The target was Ribonuclease P protein component 2 from Ferroglobus.

Target sequence: MRSYERLTSSFKGKKRYIALEFIGDREISREEIYEKLKEQLLELYGEFGYADFRIIQFRDNKGIISVKLRDLEKTKNAITLISDVNGTKVVPVILGVSGTIRSCRRKYLGGD

Starting nanobody, numbered sequentially along the chain: EVQLVESGGGLVQAGGSLRLSCAASGFIISLYSVYWYRQAPGKEREWVAAIVPNGVTGYADSVKGRFTISRDNSKNTVYLQMNSLKPEDTAVYYCNVRGWTTSGGTENYWGQGTQVTVSS

This is the structural model for those sequences.
């Protein structure tokens, strides 16, 4: 392991939660976003386009994606390049990233 | 209590302008995504424009270049500036605020709507 990868094993297992929204003219389904993000990761990174992510909740074009910390940056990059979902033009917005789902909702999704 | 009040609608000649307001009370509007929708008689409600908390905006193709969404945090209000109005812009315009509850649900708040009528 190279020296700059000096993160602890507990840090390697850590998750991050991405709050996101897709501005567009129709409701985009959870399944559509999942498949599009997988596709975008492969288009951007080729054979290295695997990311361990899960859609925690996605409704009304807003949601939270859980991702392993090691995959955070490539997943964010892929999200920002999603400009079309099955023929619908969208504006991808990353609202923020947090260490817990509760914090993510509170900080970025209006969950008071 | 949470309240959204749209205003600024009216009758205007084609080519004219109107500015719609969506005034919020009971919450801080800048913390939420705010959408404008419209519904013409006999048609489904359609999205027009949106502004999200970090200030990114989006527009339906039919209004791009003519409408501008903006936010004034000091007045807790979102605006829709509508220029170069066409008869097909005739509709009731609705402000919609989207947020999530702390329990993980979503909240959708709608105003009562304001009528815009564009005569030829």
């Amino acid at each position: 392991m190279r020296s700059y990868e000096r993160l602890t094993s507990s840090f390697k297992g850590k998750k991050r939660y991405i709050a996101l929204e897709f501005i567009g003219d129709r409701e985009i389904s959870r399944e559509e976003i999942y498949e599009k993000l997988k596709e975008q990761l492969l288009e951007l990174y080729g054979e290295f386009g695997y990311a361990d992510f899960r859609i925690i909740q996605f409704r009304d074009n807003k949601g939270i994606i859980s991702v392993k910390l090691r995959d955070l940056e490539k997943t964010k990059n892929a999200i920002t390049l999603i400009s079309d979902v099955n023929g619908t033009k969208v504006v991808p917005v990353i609202l923020g990233v947090s260490g817990t789902i509760r914090s993510c909702r509170r900080k970025y999704l209006g969950g008071d | 209590e949470v309240q959204l009040v749209e205003s600024g609608g009216g009758l205007v000649q084609a080519g004219g302008s109107l500015r719609l307001s969506c005034a919020a009370s009971g919450f801080i509007i800048s913390l939420y995504s705010v959408y404008w929708y419209r519904q013409a008689p006999g048609k489904e409600r359609e999205w027009v424009a949106a502004i999200v908390p970090n200030g990114v905006t989006g527009y339906a193709d039919s209004v791009k270049g003519r409408f501008t969404i903006s936010r004034d945090n000091s007045k807790n209000t979102v605006y829709l500036q509508m220029n170069s109005l066409k008869p097909e812009d005739t509709a009731v315009y609705y402000c919609n605020v989207r947020g999530w509850t702390t329990s993980g649900g979503t909240e959708n708040y709608w105003g009562q709507g304001t009528q815009v009528t564009v005569s030829s």

All structures and binding effects described here were predicted by computer rather than measured in a laboratory.

The first trial combined S33D and Y35W in the binder's CDR1, where Ser33 and Tyr35 both hydrogen-bonded to the target's Glu21. The variant scored far below its parent, the starting design, and could not be placed reliably on the target. Aspartate may have repelled Glu21, and tryptophan replaced a hydrogen-bonding hydroxyl with extra bulk, but the two effects could not be separated.

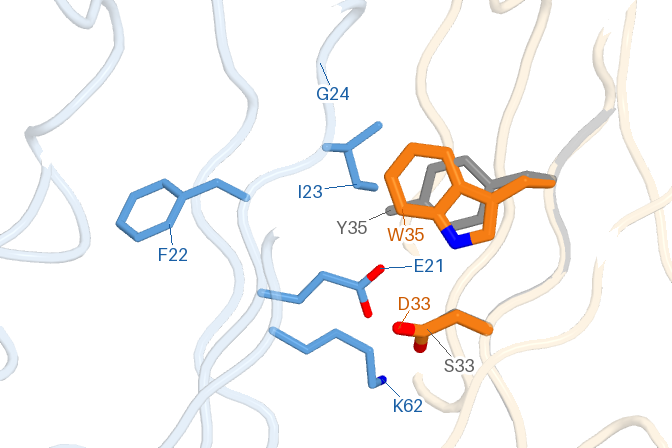
S33D and Y35W are laid onto the parent's pose, with old side chains in gray, new ones in orange and target residues, including Glu21, Ile23 and Lys62, in blue. These views use one predicted model apiece and draw its polar contacts as dashes; the text follows the consensus of the predictions, so the two can differ.

Trial 2 paired L31R in CDR1 with T102V in CDR3. Leu31 had no consistent target contact, and Thr102 only grazed the target's Asp112. The pair outperformed the parent in silico and was carried forward. Arg31 hydrogen-bonded to the target backbone at Arg106 and Gly111, while Val102 packed against the target's Arg102, Gly111 and Asp112 and made a backbone hydrogen bond to Arg105. Either mutation, or both, may have helped by engaging the target's C-terminal region.

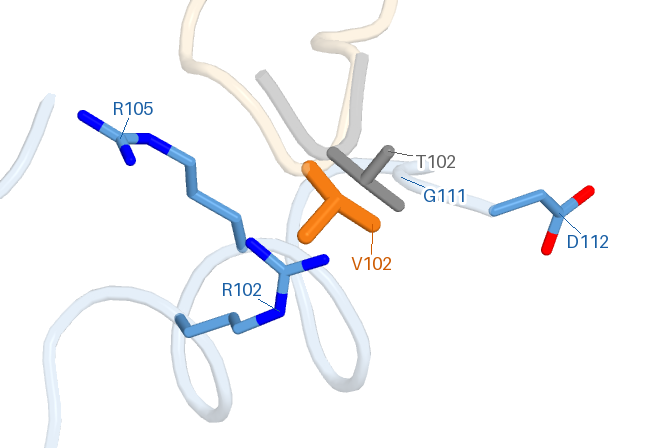
T102V is shown with target residues Arg102, Arg105, Gly111 and Asp112.

Trial 3 made W100I in CDR3. Trp100 lay against the target's Gln57, Lys62, Gly63, Ile64 and Leu109, with backbone-to-backbone hydrogen bonds to Leu109 and Gly111. The mutation was predicted to be severely damaging. Ile100 held no lasting contact, and the binder also lost the Arg31 hydrogen bonds and one from Ser33 to the target's Lys62. In this parent, the large ring apparently helped seat both loops.

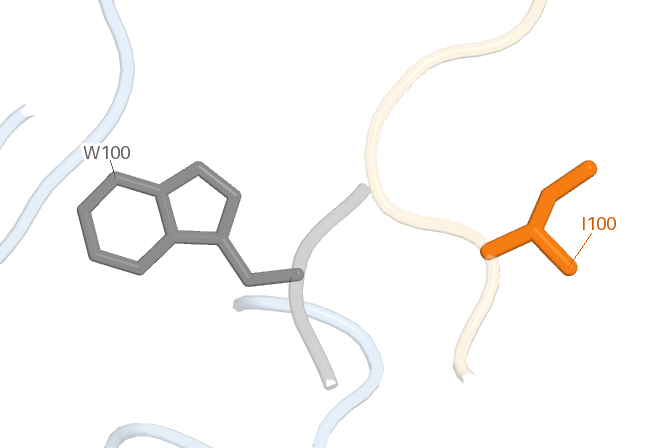
W100I is shown with the parent laid onto the new pose and no target residue near enough to draw.

Trial 4 brought together V102L and N108D. Val102 packed against the target's Arg102, Gly111 and Asp112, while Asn108 lightly touched its Asp60. This variant scored below the parent. Leu102 only skimmed the target, Asp108 had no stable partner, and hydrogen bonds were lost at the binder's Arg31, Ser33 and Gly104. Leucine may have been too long for the site, or the new carboxylate may have been repelled by Asp60.

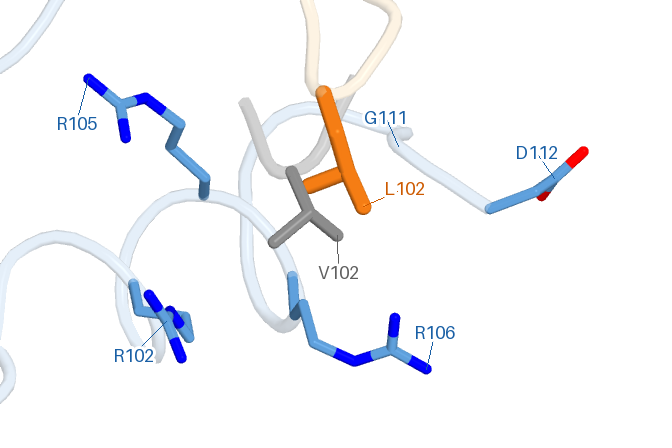
V102L appears among target residues Arg102, Arg105, Arg106 and Asp112.

In trial 5, R31Y replaced the arginine that hydrogen-bonded to the target backbone at Arg106 and Gly111. It underperformed the parent in silico by a wide margin. Tyr31 merely brushed the target's Gly110, Ser33 lost its bond to the target's Lys62, and Val102 came away from the target's Arg102. A rigid ring probably could not reach backbone oxygens as the flexible, donor-rich arginine had.

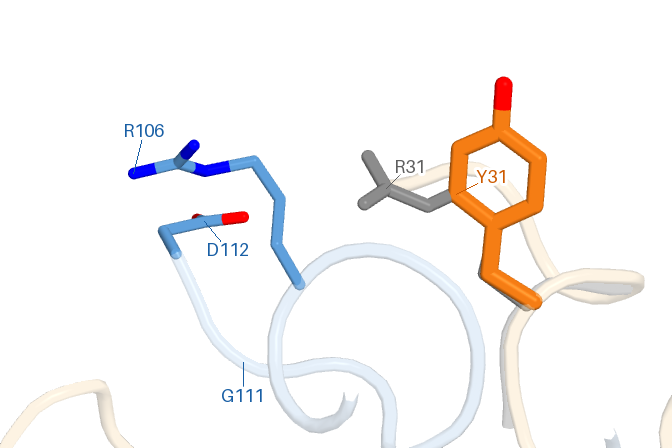
R31Y is shown beside target residues Arg106, Gly111 and Asp112.

Trial 6 tested G99S in CDR3, where Gly99 made only faint contact with the target's Lys62 and Leu109. The change was predicted to be damaging. Ser99 grazed the target's Leu109 and Gly110, while the Arg31 hydrogen bonds and the bond from Ser33 to Lys62 disappeared. Glycine allows tight spacing and unusual backbone angles, so even a small side chain may have displaced neighbouring CDR1.

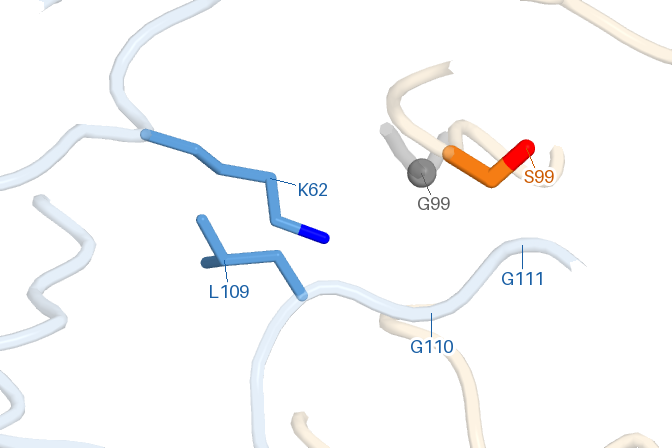
G99S is drawn with target residues Lys62, Leu109, Gly110 and Gly111.

Trial 7 introduced Y32R in CDR1. Tyr32 rested on the target's Gly110 and hydrogen-bonded to its backbone. The variant scored far above the parent and took its place. Arg32 kept that hydrogen bond and added a salt bridge to the target's Asp112. Elsewhere, Asn108 gained a hydrogen bond to the target's Asp60, and Asn54 lost one to the target backbone at Ile94. Pairing a positive charge with the target's acidic last residue was the likely benefit.

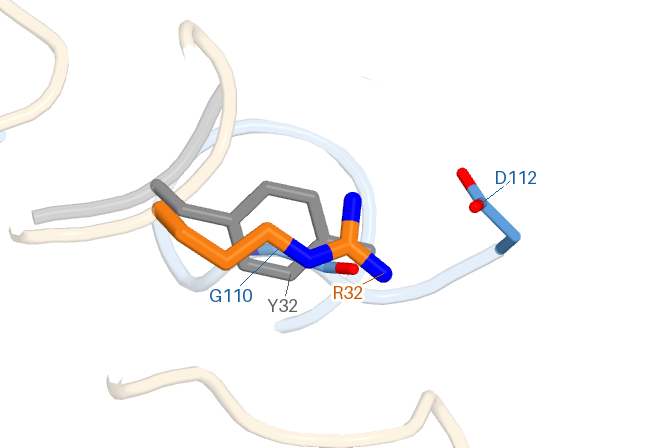
Y32R is shown with target residues Gly110 and Asp112.

Trial 8 made E107L at a CDR3 glutamate with no regular target contact. The mutation was predicted to be tolerated, with essentially no change, and the parent was retained. Leu107 also stayed clear of the target, although Arg32 gained packing on the target's Gly110 and Asn54 regained its bond to the target's Ile94. With neither side chain engaged, the choice between them probably mattered little.

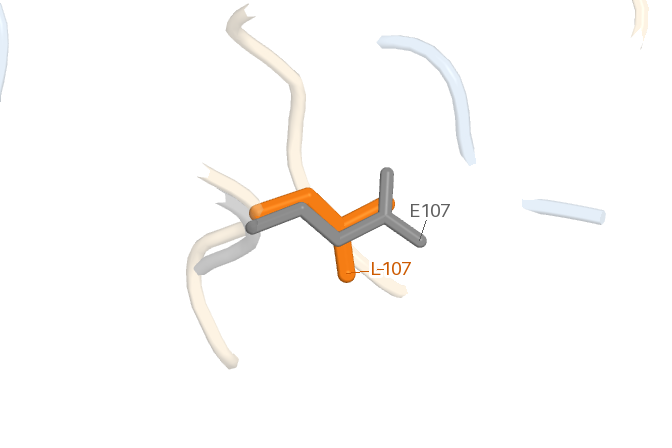
E107L is shown with no target residue close enough to draw.

In trial 9, R32S replaced the arginine bonded to the target's Gly110 backbone and Asp112. The result scored far below the parent. Ser32 made no persistent contact, Trp100 left the target's Ile64, and Val102 left its Arg106. Serine has neither arginine's charge nor the reach shared by arginine and tyrosine, which suggested that both length and charge counted here.

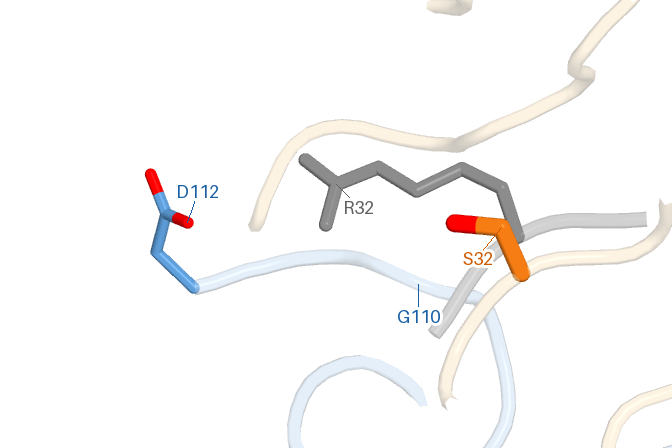
R32S appears beside target residues Gly110 and Asp112.

Trial 10 tested T101I in CDR3, where Thr101 only brushed the target's Arg105 and Gly111. A heavily damaging effect was predicted. Ile101 found no partner, and its neighbours shifted: Trp100 traded the target's Gly63 and Ile64 for Arg59, and Val102 lost the target's Arg102. Threonine's hydroxyl or smaller size may have supported the loop's shape despite its minimal direct contact.

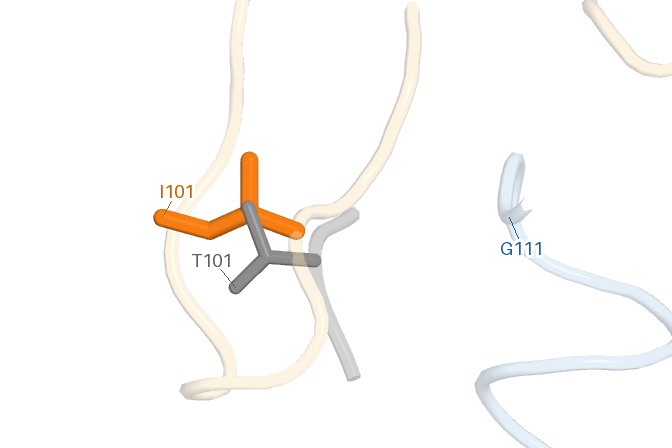
T101I is shown near target residue Gly111.

Trial 11 made N108L, replacing the CDR3 asparagine that now hydrogen-bonded to the target's Asp60. In silico, the variant underperformed the parent. Leu108 had no sustained contact with the target. Leucine is close to asparagine in size but has no side-chain donor for a carboxylate, so the missing hydrogen bond was the probable cost.

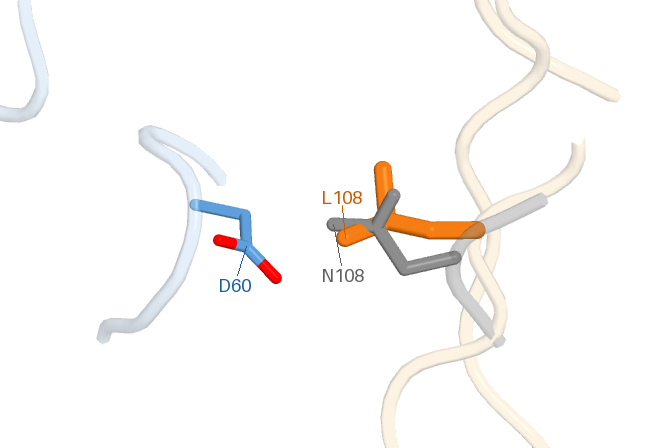
N108L is drawn with target residue Asp60.

Trial 12 combined R31P and S103R. In this parent, Arg31 formed a salt bridge with the target's Asp112, and Ser103 lightly touched its Arg105. Together the mutations scored below the parent. Pro31 packed against the target's Gly110 and made a backbone-to-backbone hydrogen bond with it, while Arg103 only grazed Arg105. The lost salt bridge or the new positive charge near a target arginine could have been responsible.

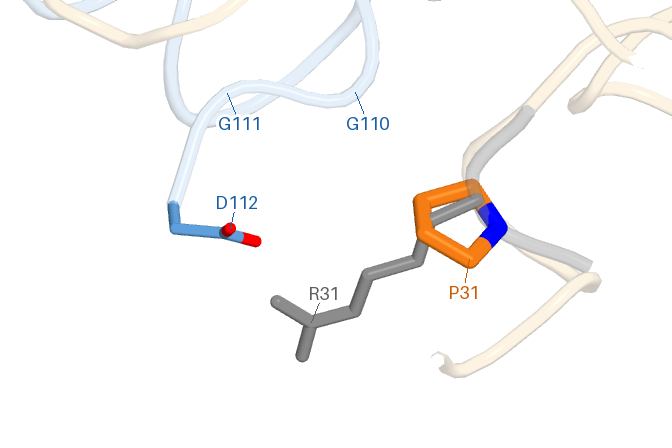
R31P is shown with target residues Gly110, Gly111 and Asp112.

Trial 13 introduced G58E in CDR2, where Gly58 sat at the edge of contact with the target's Ile23 and Val91. It was predicted to be strongly damaging. Glu58 packed against both residues, but the surroundings rearranged. Framework Trp47 exchanged its packing on the target's Gly24 and Asp25 for a backbone hydrogen bond to Asp25, and Val52 lost the target's Glu21. Pushing a larger, charged group against a hydrophobic patch probably cost more than the added contacts returned.

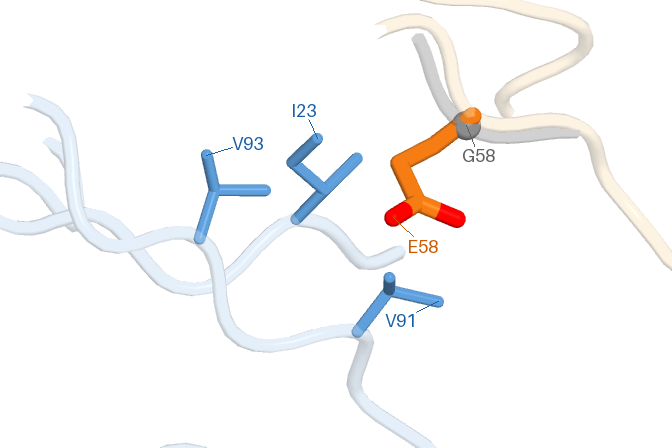
G58E is shown with the parent laid onto the new pose, near target residues Ile23, Val91 and Val93.

In trial 14, T106L changed a CDR3 threonine that leaned on the target's Arg59. The variant underperformed the parent in silico. Leu106 packed against both Arg59 and the neighbouring Asp60, so the contacts alone did not explain the decline. A wholly nonpolar side chain may have suited this charged surface less well than threonine.

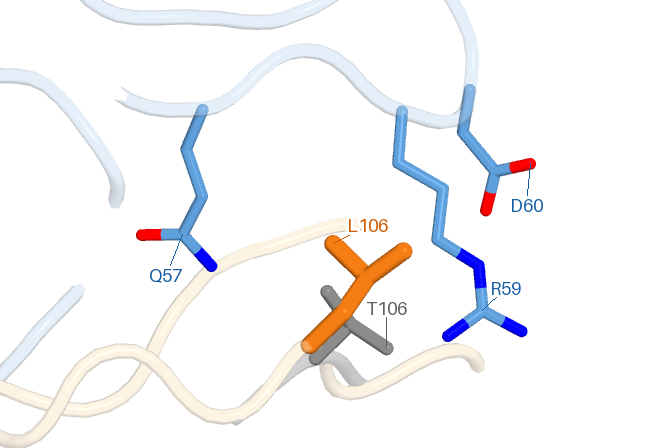
T106L appears with target residues Gln57, Arg59 and Asp60.

Trial 15 paired Y35M with N54M. Tyr35 hydrogen-bonded to the target's Glu21, and Asn54 in CDR2 skimmed its Val93, Ile94 and Leu95. The pair scored far below the parent, and no dependable model of the complex emerged. Methionine could not supply tyrosine's hydroxyl, and the echo of the first trial pointed toward Tyr35, although neither trial changed that residue alone.

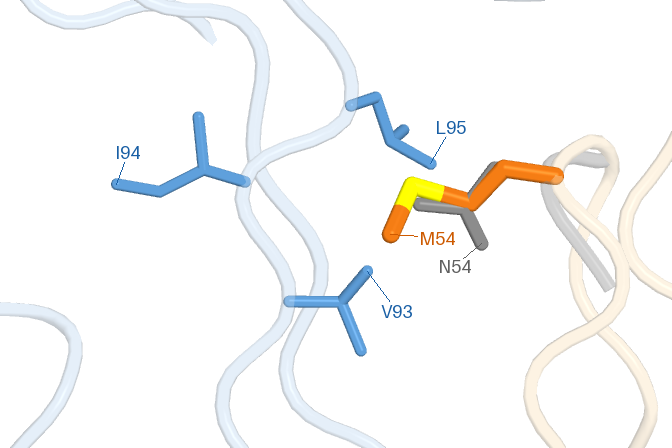
N54M is laid onto the parent's pose beside target residues Val93, Ile94 and Leu95.

Trial 16 tested S103T, at a CDR3 serine in glancing contact with the target's Arg105. The variant scored about level with the parent, which stayed in place. Thr103 only brushed the target's Arg102 and Arg105. The hydroxyl was preserved, and the extra methyl group apparently found little to pack against or collide with.

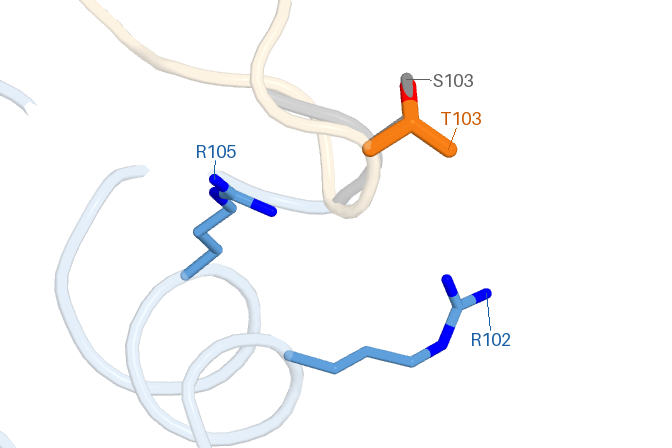
S103T is shown with target residues Arg102 and Arg105.

Trial 17 made V52I and P53T in CDR2. Val52 nestled against the target's Glu21, Ile23, Val93 and Leu95, while Pro53 lightly touched its Glu21, Leu95 and Tyr108. The combination was predicted to be damaging. Ile52 no longer packed against Leu95, Thr53 remained peripheral, and Arg32 lost its hydrogen bond to the target's Gly110. Extra bulk or the loss of proline's rigidity may have shifted the loop.

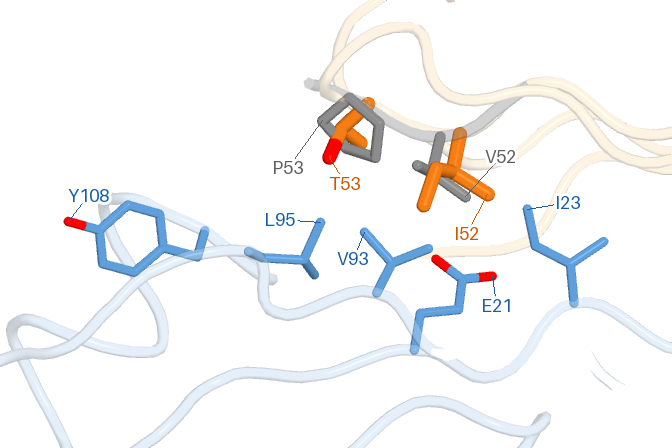
V52I and P53T are drawn with target residues Glu21, Ile23, Val93, Leu95 and Tyr108.

In trial 18, G104E replaced a CDR3 glycine whose backbone hydrogen-bonded to the target's Gln57. The variant greatly underperformed the parent in silico. Glu104 lost that bond and only grazed the target's Arg59. Despite some new contacts in the other loops, Trp100 lost its hold on the target's Ile64 and Gly111, as did Val102 on the target's Arg102. CDR3 probably relied on a turn that glycine adopted more easily.

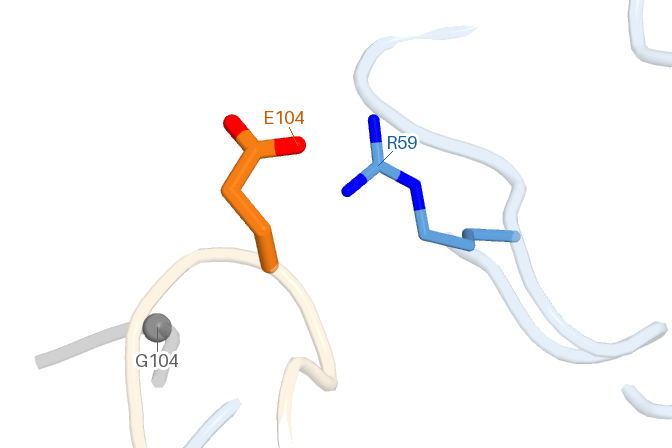
G104E is shown near target residue Arg59, with the parent laid onto the new pose.

Trial 19 made W100I again, now in the parent carrying Arg32. Trp100 still lay against the target's Gln57, Lys62, Gly63, Ile64 and Leu109, with backbone bonds to Leu109 and Gly111. The mutation was predicted to be advantageous and was kept. Ile100 preserved those backbone bonds and packed against the target's Gln57, Lys62, Arg105 and Leu109. The target's Gly110 also gained a backbone hydrogen bond from the binder's Arg31 and packing from Arg32. Only Y32R distinguished this parent from that of trial 3, so Arg32 may have steadied the target's tail enough for a smaller side chain to settle at position 100.

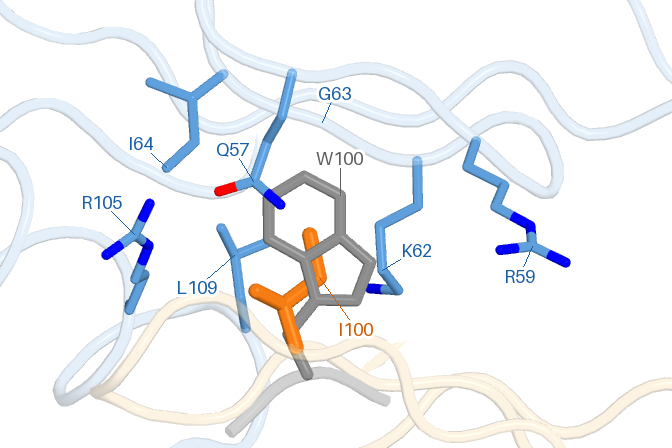
W100I is shown among target residues including Gln57, Lys62, Ile64, Arg105 and Leu109.

The best design overall carried L31R, Y32R, W100I and T102V. It scored far above the starting nanobody, and its interface was predicted with confidence.

Final sequence: EVQLVESGGGLVQAGGSLRLSCAASGFIISRRSVYWYRQAPGKEREWVAAIVPNGVTGYADSVKGRFTISRDNSKNTVYLQMNSLKPEDTAVYYCNVRGITVSGGTENYWGQGTQVTVSS

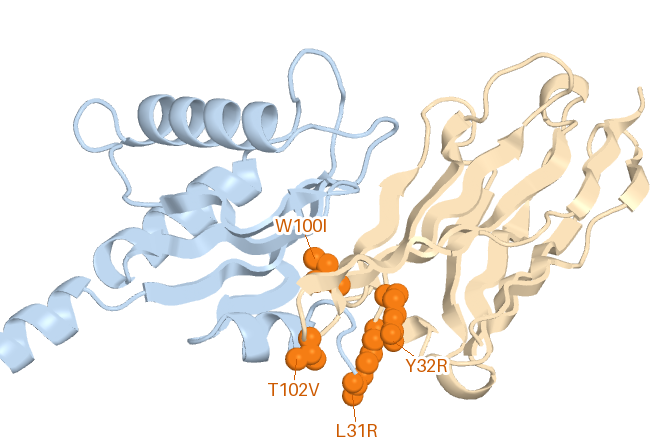
The whole final complex shows the target in pale blue and the binder in pale orange, with side chains that differ from the start as orange spheres.

The predictions favored a binder that held the target's C-terminal region with both CDR1 and CDR3. Long, positive side chains suited binder positions 31 and 32, where arginines paired with the target's Asp112. A compact valine fitted position 102, though it was never tested alone. Position 100 supplied hydrophobic packing and backbone bonds to the target's Leu109 and Gly111. Isoleucine surpassed tryptophan there only once Arg32 was present, so a rejected mutation could merit another trial after the parent changed.

Elsewhere, the favored designs kept hydroxyls at Ser33 and Tyr35 for the target's Glu21, and nonpolar Trp47, Val52 and Val56 over the target's patch around Ile23, Val93 and Leu95. Polar Thr106 and Asn108 suited the target's Arg59 and Asp60. The final model also had the binder's Arg98 on the target's Asp60 and its Asp61 paired with the target's Lys89, though neither was varied.

The predictions disfavored replacing the binder's glycines at 58, 99 and 104, putting purely hydrophobic side chains at 101, 106 or 108, and giving up either CDR1 arginine. Added contacts offered no predicted advantage when they came with mismatched chemistry or displaced the neighbouring residues.